The nanobody described here covers a mixed surface on a bacterial cupin domain-containing protein: several strands and their adjoining loops, a short helix and a proline-rich tail. All structures and binding effects below are computed, not measured.

Target sequence: MPPRPAVHRWDGIAVEKVTEMISRKVVTGGGQMLAQVYLKRGAHIPLHSHASEQMTYVLQGALRCRVGSDEIVVRAGEVLHIPAGRRHQAEALADTFELDVFSPVRDDWLEPSAPQPPAPEPPARRE

Starting nanobody: EVQLVESGGGLVQPGGSLRLSCAASGFDISEYWMSWVRQAPGKGLEWIGRINTQGRTKYNPSLESLVTISRDNSKNTLYLQMNSLRAEDTATYYCARENLGAYLGSGPSAFDVWGQGTTVTVSS

Co-folded model of the target and the binder:
Amino acid sequence: MPPRPAVHRWDGIAVEKVTEMISRKVVTGGGQMLAQVYLKRGAHIPLHSHASEQMTYVLQGALRCRVGSDEIVVRAGEVLHIPAGRRHQAEALADTFELDVFSPVRDDWLEPSAPQPPAPEPPARRE
Amino acid sequence: EVQLVESGGGLVQPGGSLRLSCAASGFDISEYWMSWVRQAPGKGLEWIGRINTQGRTKYNPSLESLVTISRDNSKNTLYLQMNSLRAEDTATYYCARENLGAYLGSGPSAFDVWGQGTTVTVSS
């Protein structure tokens, strides 16, 4: 059975802290994912790649992106297209609000592998 | 300051049940993915499971039938319910805040805030 149409309200979706400097809200369909992403100035998204093709629409602020060997600054009103599988990283040059589209869905954002615990240094006071 | 404090550990008989609590301060647990992790004596850390910002849980498959993670956002507190406890469940149990930046690439550790742990001993 095909899924039913649905309306998602961004103000009804809980914010999710990715790091202390990066927050997101995510809406996922069968073949696409739409994310609102807020980055504080200086927030860094490390070099990575994924199978999903990405469109990044900067609504406010600016990103410095490296995509492969290219360095690209994406400013408010602009859209960066990142082809599937292309290695990329980003830094927020100002407080930045962006809308990201992924196709196919970023399953790693929804159900990542079990986190690997850090090396064996829980806080010293646990004794 | 950001802090997690576990409580509720103790001695329990095999087959028993126990609920652990993790009180958070300095941040809002409703905005983060939160995990439980344990360490048996002389062993490495073992991930138990997580609850995400939408309330959805995922568990280590080997423990899934024995544990339930929940939280009360109004008390800023995370819970681990454990049932049908066995001697091999003897461990120090930690809550931890996930750093989702670790999934973006070669970023930092998957956990950026840890509690001090609470010890559960399963013994007749």
């Amino acid at each position: 059975m095909p899924p039913r149409p649905a309306v998602h309200r961004w103000d009804g979706i809980a914010v999710e802290k990715v790091t202390e400097m990066i927050s997101r809200k995510v809406v996922t369909g069968g073949g696409q994912m739409l994310a609102q992403v807020y980055l504080k100035r200086g927030a860094h998204i490390p070099l990575h790649s994924h199978a999903s093709e990405q469109m990044t629409y900067v609504l406010q602020g600016a990103l410095r992106c490296r995509v492969g060997s290219d360095e690209i600054v994406v400013r408010a009103g602009e859209v960066l297209h990142i082809p599937a599988g292309r290695r990329h990283q980003a830094e927020a040059l100002a407080d930045t609000f962006e809308l990201d589209v992924f196709s196919p869905v970023r399953d790693d954002w929804l159900e990542p592998s079990a986190p690997q615990p850090p090396a064996p240094e829980p806080p010293a006071r646990r004794e | 300051e950001v802090q997690l404090v576990e409580s509720g550990g103790g001695l329990v008989q095999p087959g028993g049940s126990l609920r652990l609590s993790c009180a958070a301060s300095g941040f809002d647990i409703s905005e983060y993915w939160m995990s439980w992790v344990r360490q048996a004596p002389g062993k490495g850390l073992e991930w138990i499971g997580r609850i995400n910002t939408q309330g959805r849980t995922k568990y280590n498959p080997s423990l899934e039938s024995l544990v339930t993670i929940s939280r009360d956002n109004s008390k800023n507190t995370l819970y681990l319910q454990m049932n049908s406890l066995r001697a091999e469940d003897t461990a120090t149990y930690y809550c931890a805040r996930e750093n989702l930046g670790a999934y973006l690439g070669s970023g930092p550790s998957a956990f950026d805030v840890w509690g001090q742990g609470t010890t559960v001993t399963v013994s007749s």

Residues are numbered sequentially along each chain, without an antibody numbering scheme. Every mutation is in the binder, and each mutant is built from and compared with the template, the best design so far.

Problem: What does Tyr32→Asp + Gly101→Tyr do to the starting nanobody?

Solution: It brings a large predicted loss. In the template, Tyr32 of CDR1 rests against target Lys17, and Gly101 of CDR3 shares a backbone hydrogen bond with target Val18. The mutant cannot be placed reliably. Removing one ring or crowding in another could be responsible, but the two effects are not separated.

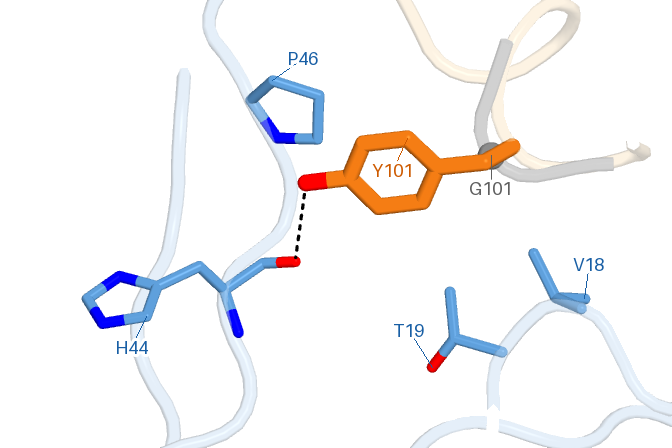
Gly101→Tyr near target Val18, Thr19, His44 and Pro46, with the old residue gray, the new one orange and the target's residues blue. Each close-up shows one of several predicted models, with close polar atoms joined by dashes; the text follows the consensus of the predictions, so the two can differ.

Problem: How does Gly105→Ala + Phe111→Glu, both in CDR3, fare?

Solution: The calculation disfavors it. Ala105 makes firmer contact with target His48, but where Phe111 lies against target Pro115 and Pro117, glutamate only grazes Pro115. Binder Arg56 also loses its salt bridge to target Glu111. Aromatic rings suit proline surfaces, so losing this one may outweigh the contacts gained.

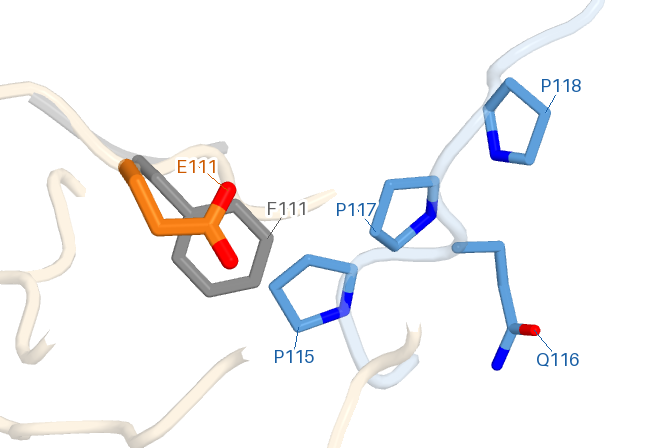
Phe111→Glu beside target Pro115 through Pro118.

Problem: What follows from Thr53→Arg in CDR2?

Solution: The predicted effect is strongly negative. Thr53 touches target Glu16 and hydrogen-bonds to it, whereas the mutant has no dependable binding geometry. Arginine complements glutamate in charge, but it is probably too large for this close approach.

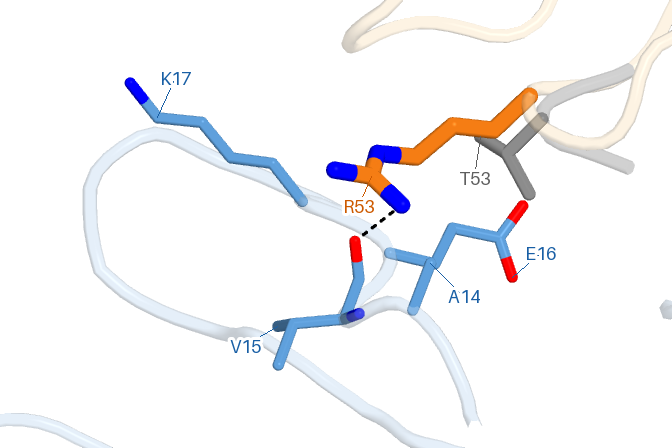
Thr53→Arg with target Ala14 through Lys17.

Problem: How does the CDR3 pair Tyr103→Lys + Ser109→Asn compare with the template?

Solution: Predicted binding is about the same, and the template stays. Lys103 only brushes target Pro112, which the tyrosine lies against, and position 109 remains peripheral. Binder Leu104 gains contact with target Val18, perhaps offsetting losses that include the salt bridge from binder Arg56.

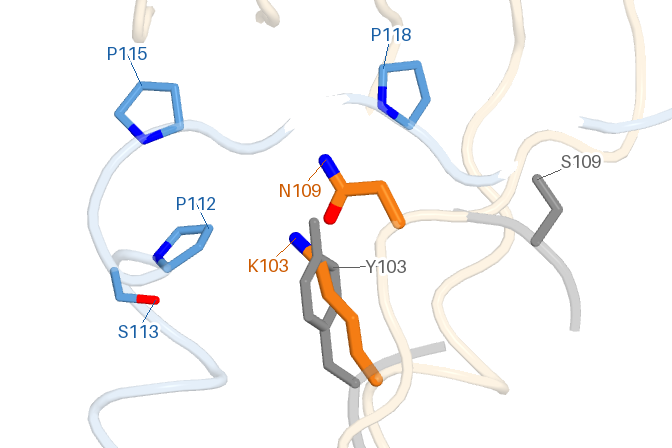
Tyr103→Lys + Ser109→Asn near target Pro112, Ser113, Pro115 and Pro118.

Problem: What comes of Arg97→Glu + Leu100→Phe in CDR3?

Solution: This mutant is heavily disfavored by the calculation. Arg97 forms a salt bridge with target Glu20, and Leu100 holds target Val18 through packing and a backbone hydrogen bond. With both replaced, no convincing complex emerges. Setting one acid opposite another is a plausible cause, although the phenylalanine may contribute.

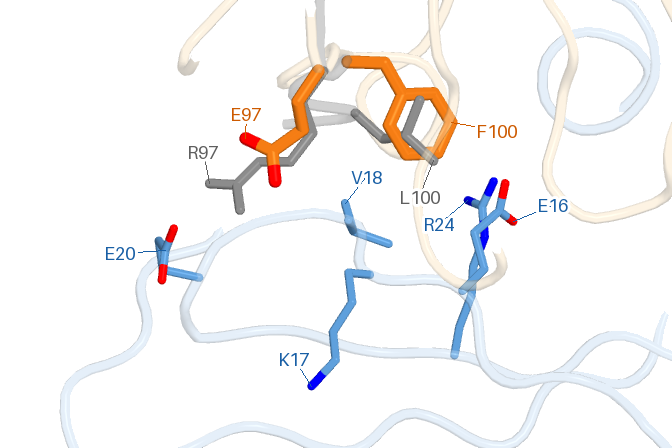
Arg97→Glu + Leu100→Phe near target Val18, Glu20 and Arg24.

Problem: What is the effect of Gly101→Ala + Ala110→Glu in CDR3?

Solution: The calculation is essentially indifferent, so the template is unchanged. Position 101 gives up its backbone hydrogen bond to target Val18, and position 110 leaves target Pro115. The binder shifts, however, and its Leu104 gains contact with target Val18 and a backbone hydrogen bond to target Arg106, which may compensate.

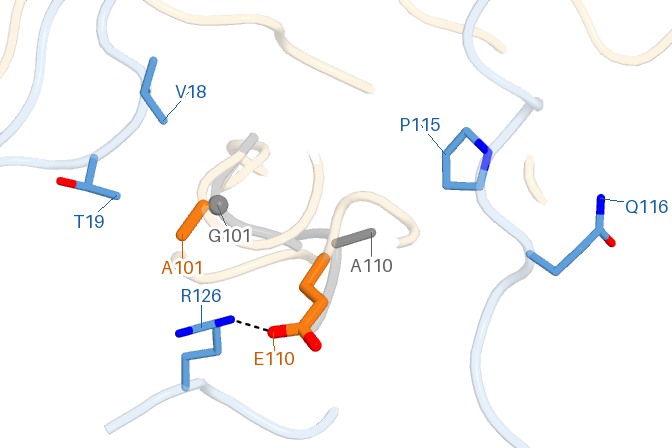
Gly101→Ala + Ala110→Glu with target Val18, Thr19, Pro115 and Gln116.

Problem: What does Leu100→Tyr do?

Solution: It gives a predicted gain and becomes the template. Tyrosine keeps the backbone hydrogen bond to target Val18, reaches target Thr19, His44 and Pro46, and hydrogen-bonds to the His44 backbone. A ring tipped with a hydroxyl seems well suited to bridging these two stretches of the target. As the binder resettles, its Tyr103 leaves target Pro112 for Val18 and Ile45 and gains a backbone hydrogen bond to target Arg106.

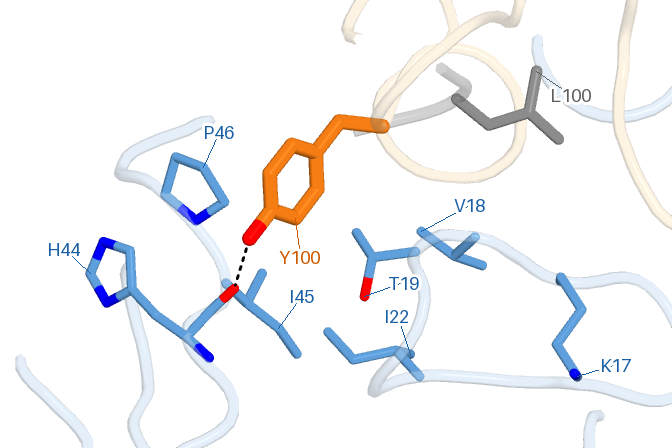
Leu100→Tyr among target Val18, Thr19, His44 and Pro46.

Problem: With Tyr100 in place, how does Tyr32→Asp + Asn99→Ser fare?

Solution: The predicted loss is large. Tyr32 leans on target Lys17, Asn99 of CDR3 only skims target Val18 and Thr19, and the mutant's position on the target is uncertain. Both mutants containing Asp32 behave this way, suggesting that the lysine is better served by a ring than by an opposite charge, though neither isolates the mutation.

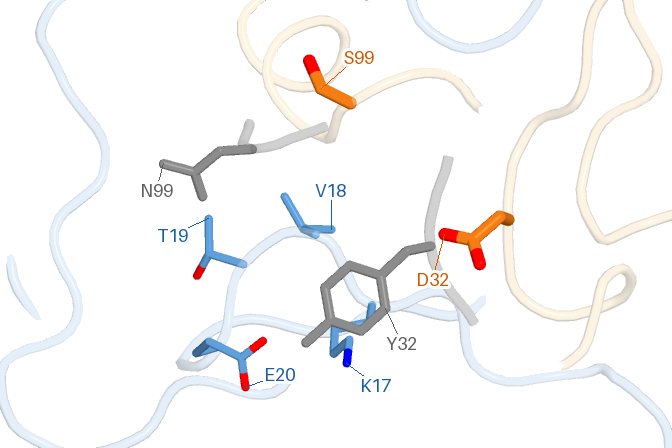
Tyr32→Asp + Asn99→Ser beside target Lys17 through Glu20.

Problem: What happens with Tyr100→Val?

Solution: The calculation strongly disfavors it. Valine loses the hydrogen bonds to target Val18 and His44 and makes only glancing contact with target Lys17, Val18 and Arg24. The binder moves, and its Tyr103 returns to target Pro112. A short, branched side chain apparently cannot span the distance that tyrosine covers.

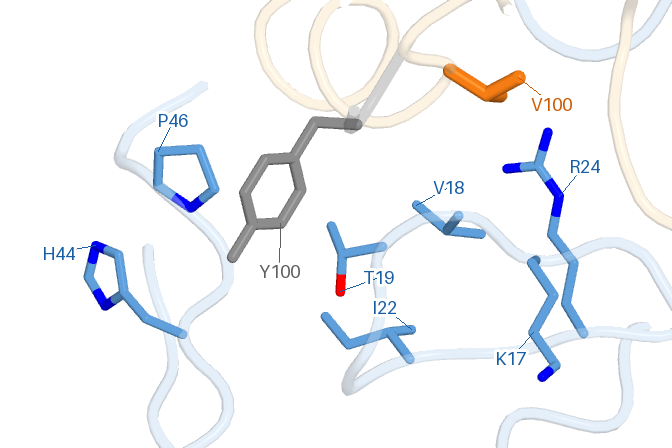
Tyr100→Val with target Val18, Arg24, His44 and Pro46.

Problem: How does Thr53→Val compare?

Solution: The predicted effect is neutral, and threonine stays in the template. Valine, which is similar in shape, still touches target Glu16 but cannot hydrogen-bond to it through its side chain. That bond therefore seems to contribute little overall.

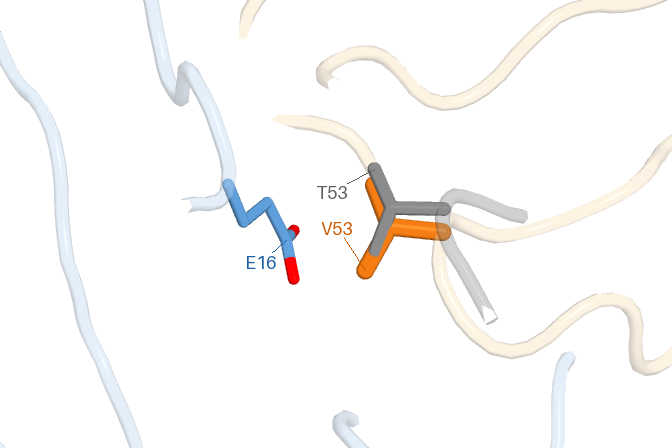
Thr53→Val next to target Glu16.

Problem: What does Glu31→Trp do in CDR1?

Solution: A large predicted loss follows. Tryptophan preserves the contacts with target Val15 and Lys17, including the backbone hydrogen bond, but gives up the salt bridge that Glu31 makes with Lys17 in this template. The missing charge pair is a likely contributor, and a new hydrogen bond from binder Tyr32 to target Glu20 evidently does not make up for it.

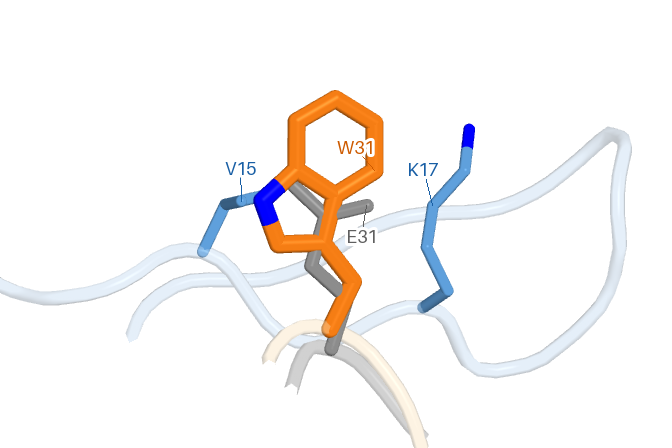
Glu31→Trp beside target Val15 and Lys17.

Problem: What is the result of Thr53→Ile + Ser109→Ile?

Solution: The pair is favored by the calculation, and both mutations enter the template. Ile53 lies against target Glu16 without threonine's hydrogen bond. Ser109 has no consistent partner, whereas Ile109 settles on target Pro115. This added nonpolar contact could explain the improvement, but neither isoleucine is tested alone.

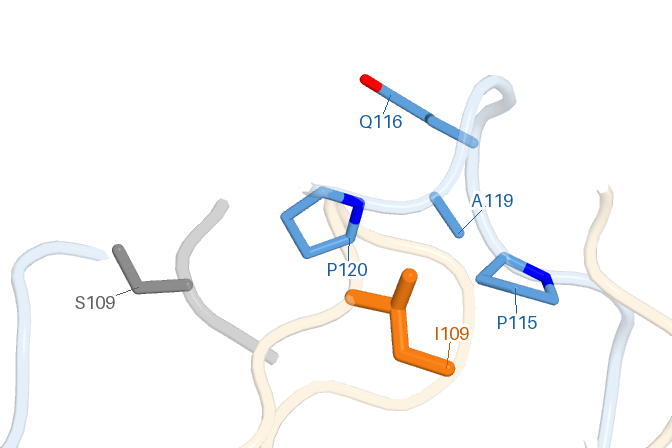
Ser109→Ile near target Pro115, Gln116, Ala119 and Pro120, with the old binder superimposed on the new pose.

Problem: How does Asn99→His + Ala110→Glu affect the updated template?

Solution: The predicted effect is positive, and both are carried forward. His99 rests on target Thr19, which asparagine scarcely reaches. Position 110 has no lasting target contact as either alanine or glutamate. The histidine ring offers the more visible explanation, although an indirect contribution from Glu110 cannot be excluded.

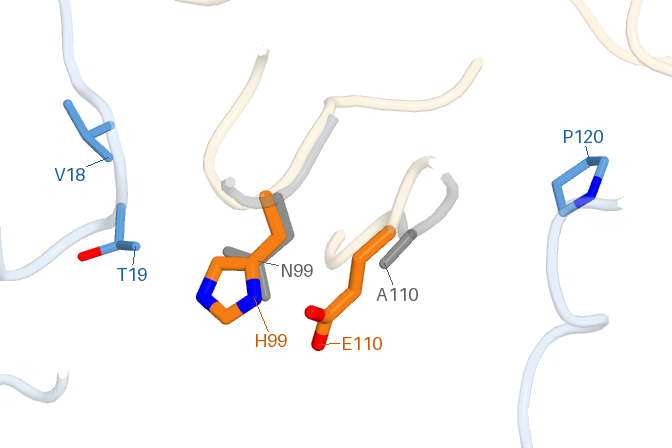
Asn99→His + Ala110→Glu with target Val18, Thr19 and Pro120.

Problem: What follows from Ile53→His + His99→Phe?

Solution: The result is a steep predicted loss. His53 keeps contact with target Glu16 and adds Ala14, while Phe99 still meets target Thr19. Elsewhere, binder Lys58 leaves target Ala14 and binder Tyr32 gains a hydrogen bond to target Glu20. These modest contact changes do not explain so large a drop.

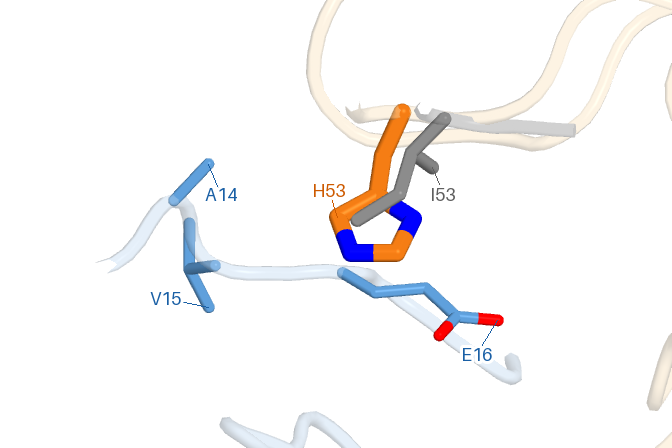
Ile53→His beside target Ala14, Val15 and Glu16.

Problem: How does Tyr100→Leu + Gly105→Ala fare?

Solution: It is strongly disfavored by the calculation. Leucine retains target Val18 but loses Thr19, Pro46 and the hydrogen bond to His44. Ala105 picks up target Pro46 and His48, yet the binder shifts, and its CDR2 residues Arg50 and Asn52 come away from target Pro112. Given the earlier comparison of leucine and tyrosine, position 100 is the likelier cause.

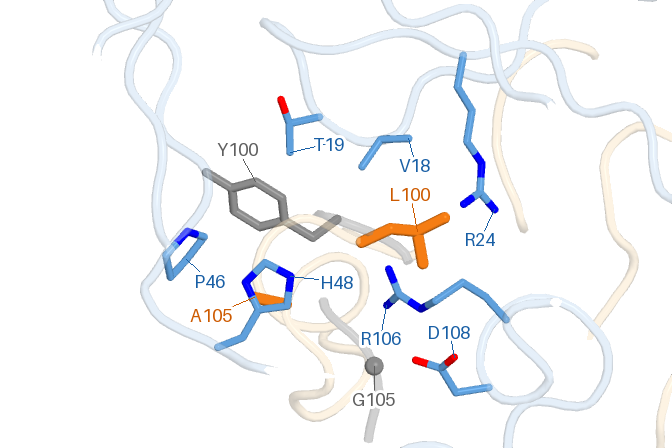
Tyr100→Leu + Gly105→Ala near target Val18, Thr19, Pro46 and His48.

Problem: What about Ile53→Thr + Tyr100→Leu?

Solution: The predicted effect is sharply negative. Thr53 regains its hydrogen bond to target Glu16, but Leu100 is again confined to target Val18. The binder changes position, and its Arg50 and Asn52 lose hydrogen bonds to the target backbone at Ser113 and Leu110. This fits the idea that Tyr100 helps orient the whole binder, though position 53 may share responsibility.

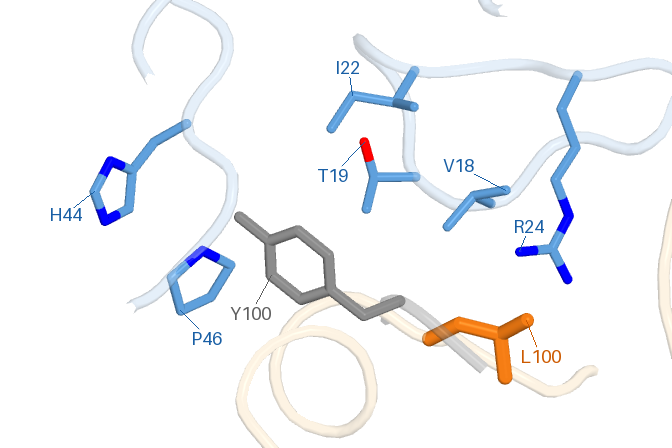
Tyr100→Leu among target Val18, Thr19, His44 and Pro46.

Problem: What does Trp33→Phe + Leu104→Gly do?

Solution: It produces a large predicted loss. Trp33 of CDR1 touches target Glu16 and Pro112 and hydrogen-bonds to the glutamate, while Leu104 of CDR3 covers target Pro46 and His48. The mutant yields no trustworthy complex. Phenylalanine lacks the indole hydrogen-bond donor and glycine has no side chain to bury, so either could be responsible.

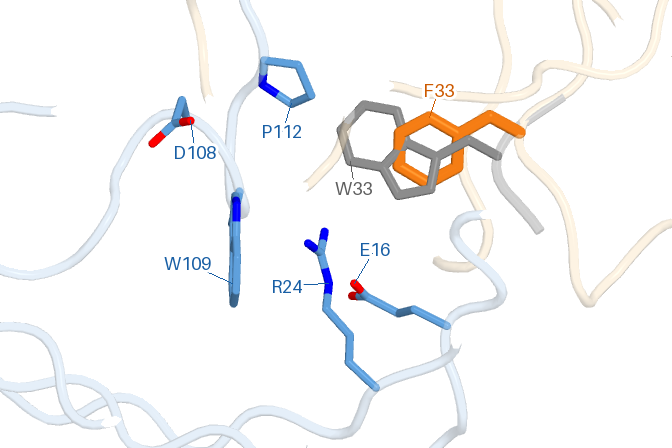
Trp33→Phe near target Glu16, Arg24, Trp109 and Pro112.

The best design overall carries Thr53→Ile + Asn99→His + Leu100→Tyr + Ser109→Ile + Ala110→Glu. The calculation favors it far above the starting nanobody, and its interface is modelled with confidence.

Final nanobody: EVQLVESGGGLVQPGGSLRLSCAASGFDISEYWMSWVRQAPGKGLEWIGRINIQGRTKYNPSLESLVTISRDNSKNTLYLQMNSLRAEDTATYYCAREHYGAYLGSGPIEFDVWGQGTTVTVSS

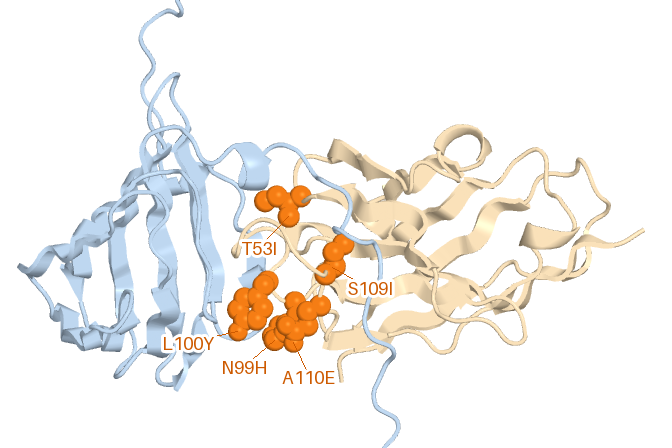
The whole final complex, with the target pale blue, the binder pale orange and the side chains that differ from the start as orange spheres.

The predictions favor a binder that grips the target from Val15 to Glu20 and reaches across to His44 and Pro46. Binder position 100 makes that bridge, with tyrosine preferred to leucine or valine. Around it, the favored arrangement has binder Glu31 and Tyr32 at target Lys17, Trp33 at target Glu16, Arg97 at target Glu20, His99 at target Thr19 and Leu104 at target Pro46 and His48. Most of these preferences are inferred from paired mutations.

Binder position 53 appears to suit a compact, branched residue such as threonine, valine or isoleucine. The target's proline-rich tail seems to prefer nonpolar partners, including binder Ile109 and the framework residues Leu45, Trp47 and Trp114. The predictions argue against long or bulky side chains at binder position 53, tryptophan at 31 and a shorter side chain at 100, and, less directly, against acids at 32, 97 and 111.